# Editing a nanobody against a DUF4440 protein

The target is a DUF4440 domain-containing protein from Actinomycetes; the sequence used may be one domain of it.

Target sequence: MRELAERPENVPAVFAERFNAGDAAALAEIYEDGAVFVPEPGAPVTGAALHEANARFLGLGLPITVRPRHVYTAGDVALLVVDWAIEDAGITGTATDVARRGPDGRWRYVIDSPFGGKPVEPQAARA

The site includes a hydrophobic patch formed by the target's F57, L60, L62 and I91. Around it lie P39, E40 and R56, the stretch from D88 to G90, and the C-terminal tail.

Starting nanobody: QVQLVESGGALVQPGGSLRLSCAASGRPLIIINVRWYRQAPGKEREWVAYINFLTLSTLYEDSVKGRFTISRDDARNTVYLQMNSLKPEDTAVYYCAAKIVVRKKAHDYWGQGTQVTVSS

Predicted starting complex, target first:
């Protein structure tokens, strides 16, 4: 299993590898203790709720793919724009995430906003 | 073979309540996203409610906000629509639609609908 990222652009790949291995504990290590998860605009969650949401996706047993589009680094902080998909579930998004370099030189998510690029999933409601 | 089946539609008086169920059955499955729609006679089908798989947060069409509640019970592979303070304009056939993972592949399913009639 890949260690935590030494460069911010590699954080999504570490996430995908641990996610695809189905290892919830290893996945949780990618987040700072106070990390914020934003599953939809205006609805941040932390702590147990963050990990419960990832556990739901892990429970699908389906792989995620990630393609970093842009990574902007300012010192120990990076903004990541990442296209991702769980193709076999028909779930896709563009994440706008923030990662930070810790004292150990490793980068972890501080803000995980998987639909921050504005979800394109139709509500089907207005069709 | 997976099926999505609505139940709970009935005739009720204005101000009454109903709970609709949308149950998925068949092979081992996981319900991802569920939406409720309704179609009144002579009208186009309209979206009513949605529940997010990841967060369980909900969205509602404006005319049902505060009266309808969507929820899910993953252990029973069932999604519910609790309808309170029913009005004659809620009269419609109600459909559930879901994206369901079966054998690591997602497909879209529709139920056959359940009739709700609100009248004196």
């Amino acid at each position: 299993m890949r260690e935590l990222a030494e460069r911010p652009e590699n954080v999504p790949a570490v996430f995908a590898e641990r996610f695809n291995a189905g290892d919830a504990a290893a996945l949780a290590e990618i987040y700072e203790d106070g990390a914020v998860f934003v599953p939809e605009p205006g609805a941040p969650v932390t702590g147990a709720a963050l990990h419960e949401a990832n556990a739901r996706f892990l429970g699908l047993g389906l792989p995620i793919t990630v393609r970093p589009r842009h990574v902007y680094t300012a010192g120990d902080v990076a903004l990541l724009v990442v296209d991702w998909a769980i193709e076999d579930a028909g779930i896709t998004g563009t994440a706008t995430d923030v990662a930070r370099r810790g004292p150990d030189g490793r980068w972890r998510y501080v803000i995980d906003s998987p639909f921050g690029g504005k979800p394109v999933e139709p509500q089907a409601a207005r069709a | 073979q997976v099926q999505l089946v609505e139940s709970g539609g009935a005739l009720v008086q204005p101000g009454g309540s109903l709970r609709l169920s949308c149950a998925a059955s068949g092979r081992p499955l996981i319900i991802i996203n569920v939406r409720w729609y309704r179609q009144a006679p002579g009208k186009e089908r309209e979206w009513v409610a949605y529940i997010n798989f990841l967060t369980l947060s909900t969205l509602y069409e404006d005319s049902v906000k505060g009266r309808f509640t969507i929820s899910r019970d993953d252990a029973r592979n069932t999604v519910y629509l609790q309808m309170n303070s029913l009005k004659p304009e809620d009269t419609a056939v109600y459909y559930c639609a879901a994206k369901i993972v079966v054998r690591k592949k997602a497909h879209d399913y529709w139920g056959q609908g359940t009739q709700v009639t609100v009248s004196s």

Of the nanobody's three binding loops, CDR1 meets target L60 and I91, CDR2 lies against R56 and F57, and CDR3 reaches L62, D88 and A89. Numbering is sequential along each chain, and residues below are the binder's unless assigned to the target. All structures and changes in binding are predicted, with none measured. Each design is made from, and compared with, the best so far, called the baseline.

## Design 1: S57→N and K99→L

Predicted binding stays about the same. Position 57 in CDR2 grazes target E40 as either serine or asparagine. In CDR3, K99 brushes target A89 and G90, while leucine brushes only A89. The pose shifts, but such light contacts probably leave little to gain or lose. Neither edit is kept.

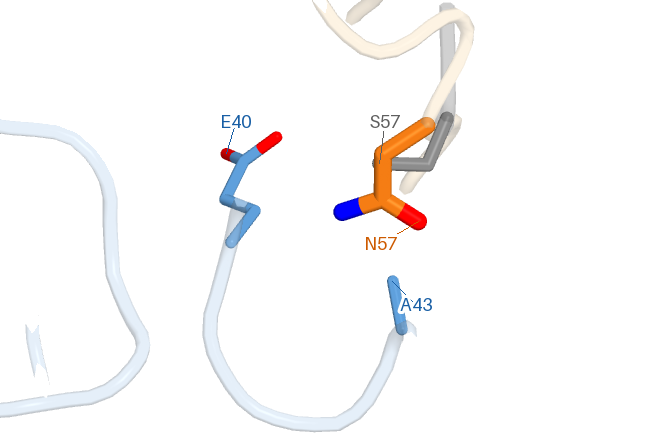
S57→N near target E40 and A43, with the old side chain gray, the new one orange and target residues blue. Each close-up shows one of several predicted models, with close polar atoms joined by dashes; only those that persist from model to model count as bonds in the text.

## Design 2: R35→H and L54→K

This pair ranks lower and is dropped. In the baseline, R35 in CDR1 rests on target A124, while L54 in CDR2 sits against target F37, A53 and F57. The variant has no reliable pose. Placing a charge among those nonpolar side chains is plausibly costly, though R35→H may also contribute.

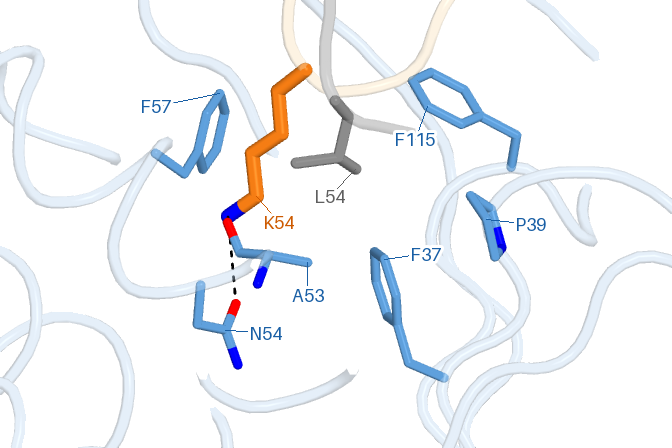
L54→K with target F37, A53 and F57.

## Design 3: L54→V and T55→I

Together these edits strengthen predicted binding. Position 54 keeps its backbone hydrogen bond to target R56 and its contact with F57, but in a shifted pose exchanges target F37 and A53 for L60 and I91. Position 55 moves from target P39 to F57 and F115, aromatic rings that may suit isoleucine better than polar threonine. This comparison cannot divide the credit. Both edits enter the baseline.

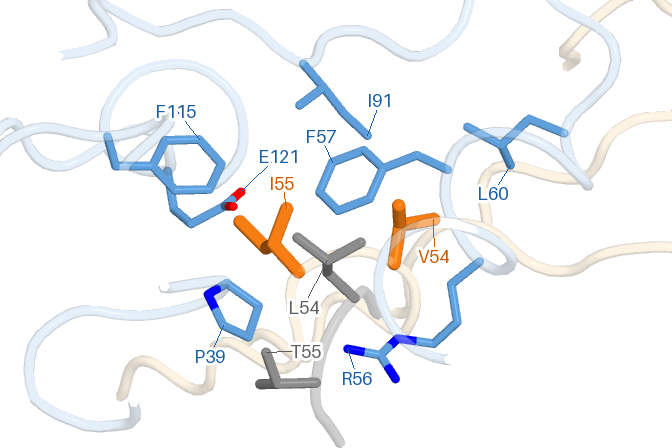
L54→V and T55→I among target P39, F57, L60, I91 and F115.

## Design 4: V101→Y

Predicted binding is far weaker. V101 in CDR3 only skims target L60 and L62, and the tyrosine variant cannot be placed with confidence. A light contact need not mean spare room, and the ring may be too large. Valine stays.

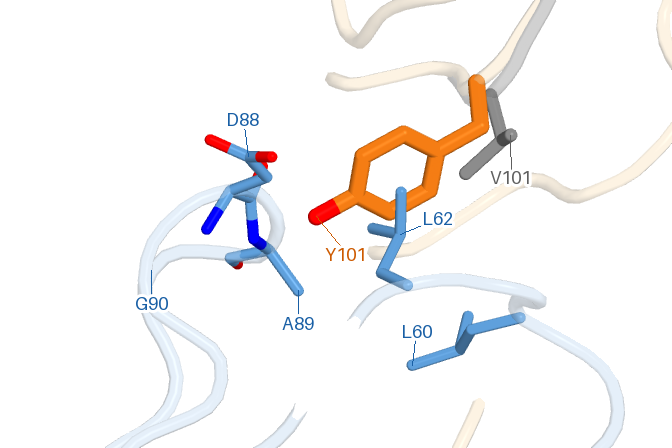
V101→Y laid onto the earlier pose, near target L60, L62 and A89.

## Design 5: I30→T

The ranking is essentially unchanged. This CDR1 position leans on target L60 before and after. Threonine branches at the same carbon as isoleucine and retains a methyl group, which may be enough here. The baseline keeps I30.

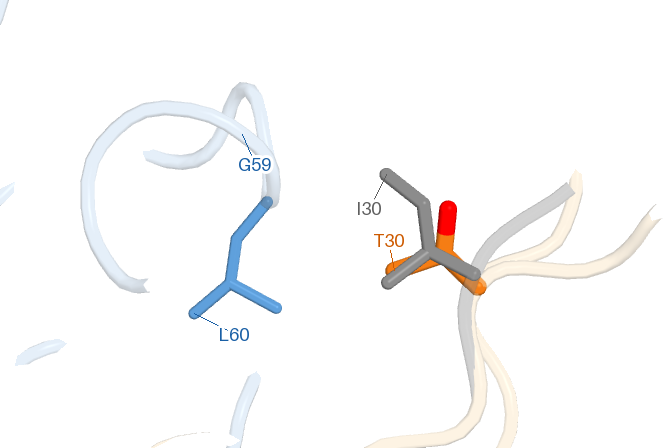
I30→T beside target G59 and L60.

## Design 6: I32→Y and L59→K

The design ranks far lower and is set aside. I32 in CDR1 lies against target L60 and A89, whereas L59 in CDR2 has no consistent partner. Tyrosine might crowd the patch, but without a dependable pose or separate edits, the cause stays open.

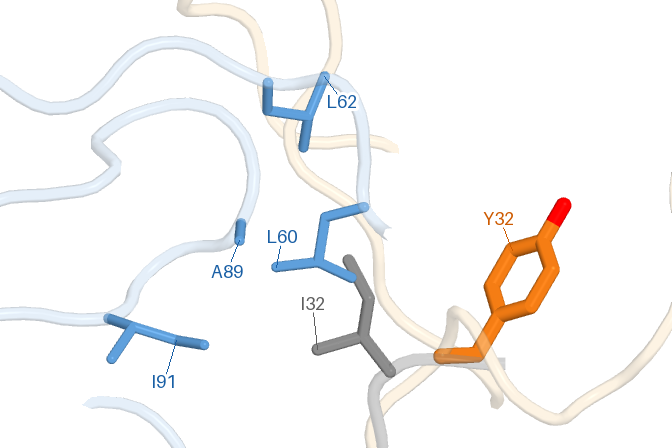
I32→Y laid onto the earlier pose, near target L60, A89 and I91.

## Design 7: L56→Y

Predicted binding weakens. Leucine at this CDR2 position rests against target R56; tyrosine keeps that contact and adds a hydrogen bond to it. The contacts do not explain the loss, a reminder that an added hydrogen bond guarantees no gain. L56 stays.

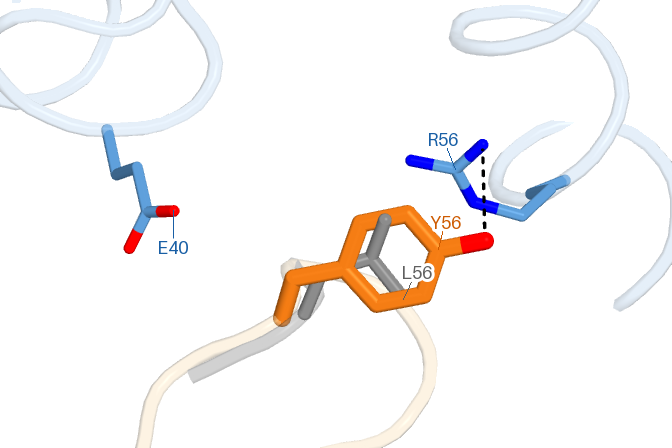
L56→Y with target E40 and R56.

## Design 8: S57→N and L59→Y

These edits give much weaker predicted binding, and neither is kept. S57 only grazes target E40, L59 has no lasting contact, and the variant's pose is uncertain. Because S57→N appears tolerated in design 1, suspicion falls on the bulky tyrosine, although the baseline and accompanying edit differ.

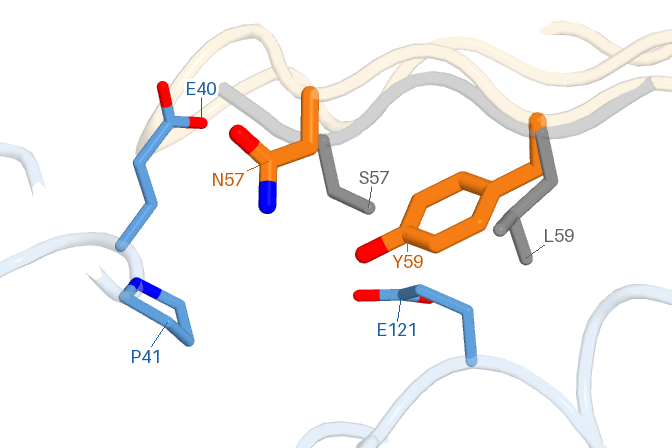
L59→Y and S57→N laid onto the earlier pose, near target E40, P41 and E121.

## Design 9: V54→L

Predicted binding becomes far stronger. Leucine keeps the backbone hydrogen bond to target R56 and the contacts with F57 and L60, and trades target I91 for packing against R56. Elsewhere, I32 picks up target I91, I55 reaches target P39 and K104 meets target L62. The longer side chain seems to seat all three loops better.

This becomes the baseline. It differs from the start only by T55→I, which suggests that isoleucine drives the gain in design 3 despite the valine.

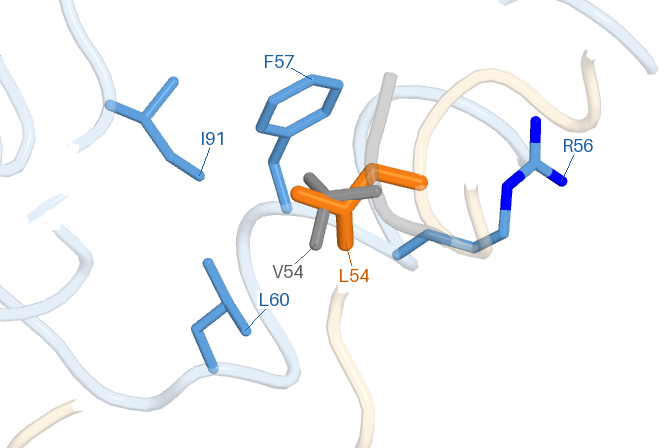
V54→L among target R56, F57, L60 and I91.

## Design 10: I30→W

Tryptophan ranks far lower. I30 contacts target L60, but no trustworthy pose emerges after the edit. Since the smaller threonine is tolerated, bulk is the likely problem. I30 is retained.

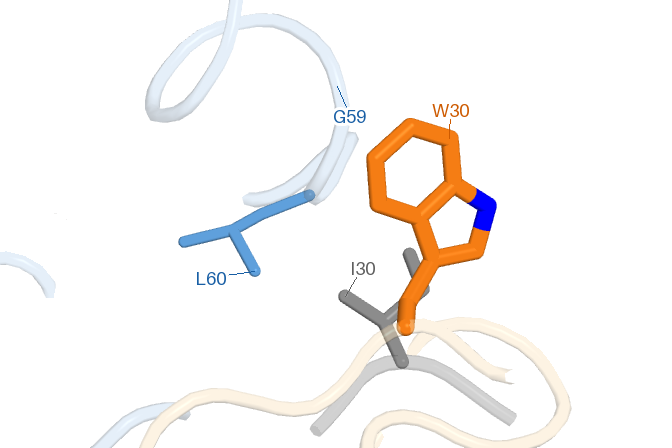
I30→W beside target G59 and L60.

## Design 11: L59→I

Predicted binding holds about level. In the current baseline L59 brushes target A125, while isoleucine settles against target P122. Exchanging one small nonpolar contact on the tail for another appears to matter little, and L59 stays.

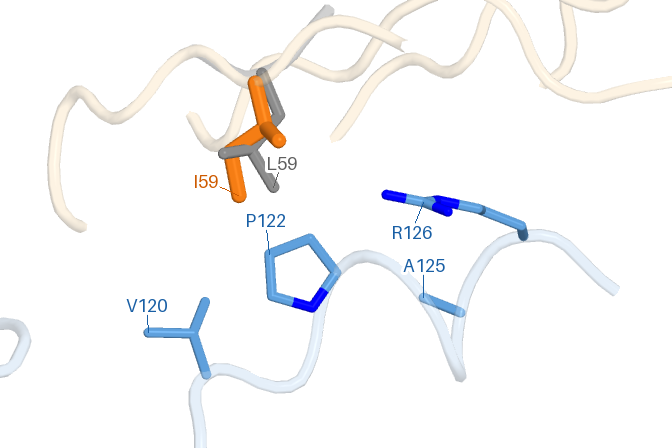
L59→I near target P122, A125 and R126.

## Design 12: I55→T and T58→I

The pair ranks higher and becomes the baseline. Threonine at 55 keeps target P39 but gives up F57, and S57 now rests against target E40. Position 58 in CDR2 has no steady target contact either way, so its contacts offer no explanation. Isoleucine there may act indirectly, perhaps by shaping the loop.

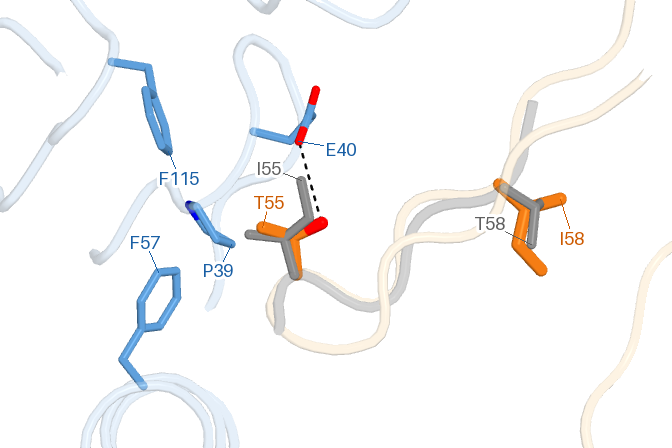
I55→T and T58→I with target P39, E40, F57 and F115.

## Design 13: L54→I

Isoleucine weakens predicted binding. It touches the same target residues as leucine, R56, F57 and L60, and retains the backbone hydrogen bond. The two are isomers, so branching nearer the backbone probably fits less well, as valine also suggests. L54 stays.

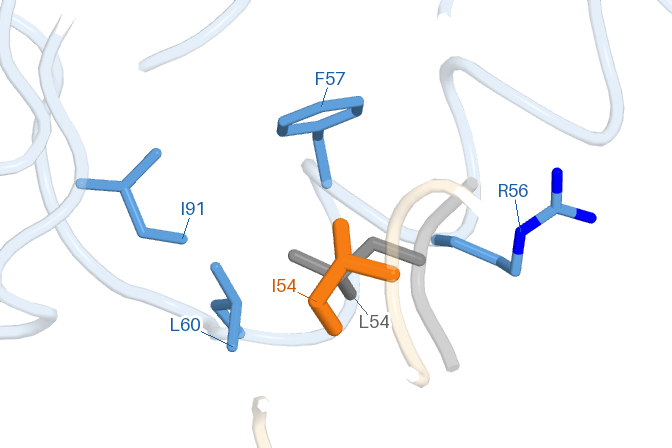
L54→I among target R56, F57, L60 and I91.

## Design 14: L54→M

Methionine ranks lower and is not kept. Position 54 retains its partners, but I32 loses target A89, and V101 moves from target L62 to A89. A flexible, unbranched side chain may seat the neighboring loops differently; hydrophobicity alone seems insufficient.

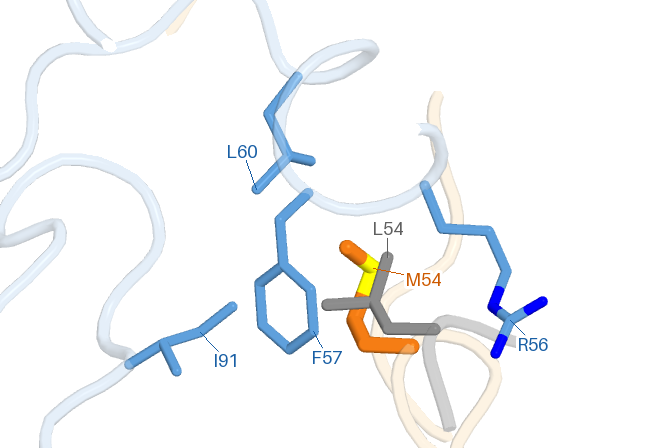
L54→M among target R56, F57, L60 and I91.

## Design 15: K99→L and V101→L

Predicted binding is weaker. In this baseline K99 donates a hydrogen bond to the backbone of target G90, which a leucine side chain cannot do. L101 adds target L60 to its L62 contact, and S57 switches to hydrogen bonding with target E40. Losing the G90 bond could explain the contrast with design 1, where K99 has no such bond, but the larger L101 may also cost something. Both edits are dropped.

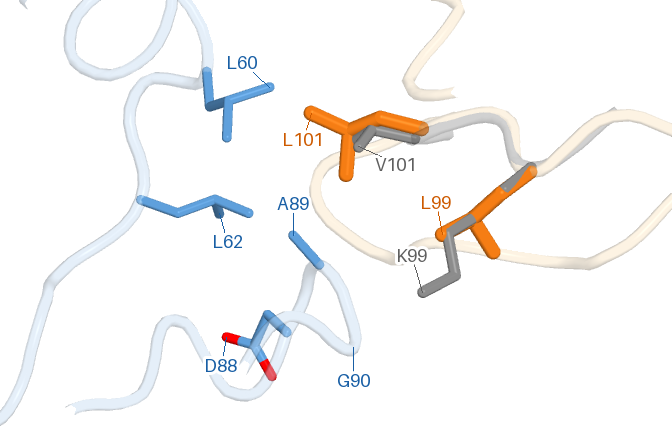
V101→L and K99→L near target L60, L62, A89 and G90.

## Design 16: S57→G

The design ranks about level with the baseline. Removing the side chain leaves only a glancing contact with target E40, suggesting that serine's packing there contributes little. S57 stays.

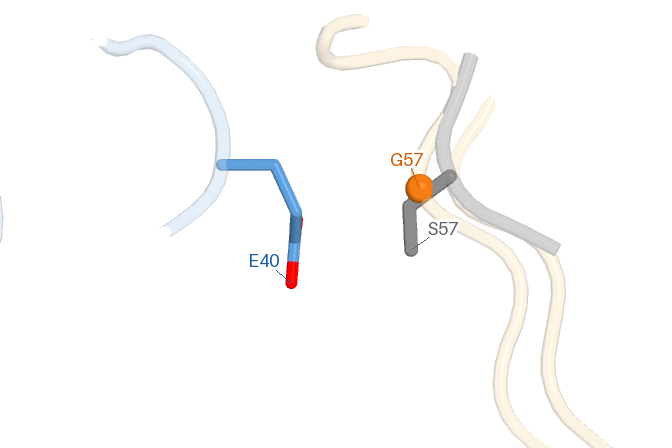
S57→G beside target E40.

## Design 17: L54→F and L56→V

Predicted binding is much weaker. F54 adds target I91 but loses its backbone hydrogen bond to R56, a bond that the binder's F53 takes over. Position 56 leaves target R56 for E40. As the pose shifts, T55 loses target P39, K99 loses its bond to target G90, and the binder's R72 approaches the like-charged target R56. The ring may force this rearrangement, though the edits are not separated. Neither is kept.

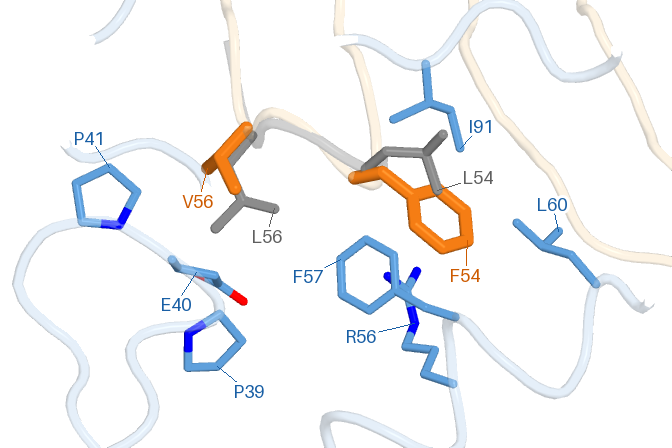
L54→F and L56→V, with the old binder laid onto the new pose, near target E40, R56, F57 and I91.

## The final design

Design 12 is the best overall: QVQLVESGGALVQPGGSLRLSCAASGRPLIIINVRWYRQAPGKEREWVAYINFLTLSILYEDSVKGRFTISRDDARNTVYLQMNSLKPEDTAVYYCAAKIVVRKKAHDYWGQGTQVTVSS

Its predicted binding is far stronger than the start's, and its interface is modelled with confidence. Positions 54 and 55 have returned to their original residues, so T58→I alone accounts for the difference, apparently without touching the target steadily.

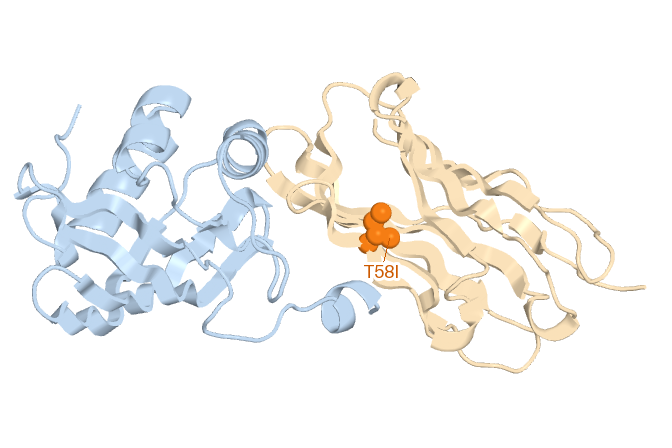
The whole final complex, with the target pale blue, the binder pale orange and the T58→I side chain as orange spheres.

## What this target wants from a binder

The predictions favor medium-sized aliphatic side chains on the hydrophobic patch. Leucine at 54, lying against target R56, F57 and L60, outranks valine, isoleucine and methionine. Around it, I32 covers target L60, A89 and I91, V101 and K104 meet target L62, and L56 rests on target R56. Isoleucine is favored at 58, probably as indirect support.

Polar contacts border this core in the final model. K99 and the backbone of A106 hydrogen bond to the target backbone at G90 and D88, respectively. The framework holds the target's tail, with Y37 bonding to its backbone and W47 lying against target R126.

There is some freedom for threonine at 30, isoleucine or threonine at 55, glycine at 57 and isoleucine at 59. The predictions disfavor the aromatic replacements tried at 30, 56 and 101. On the less certain evidence of paired edits, they also discourage aromatics at 32, 54 and 59, lysine at 54 or 59, and giving up the hydrogen bond from K99.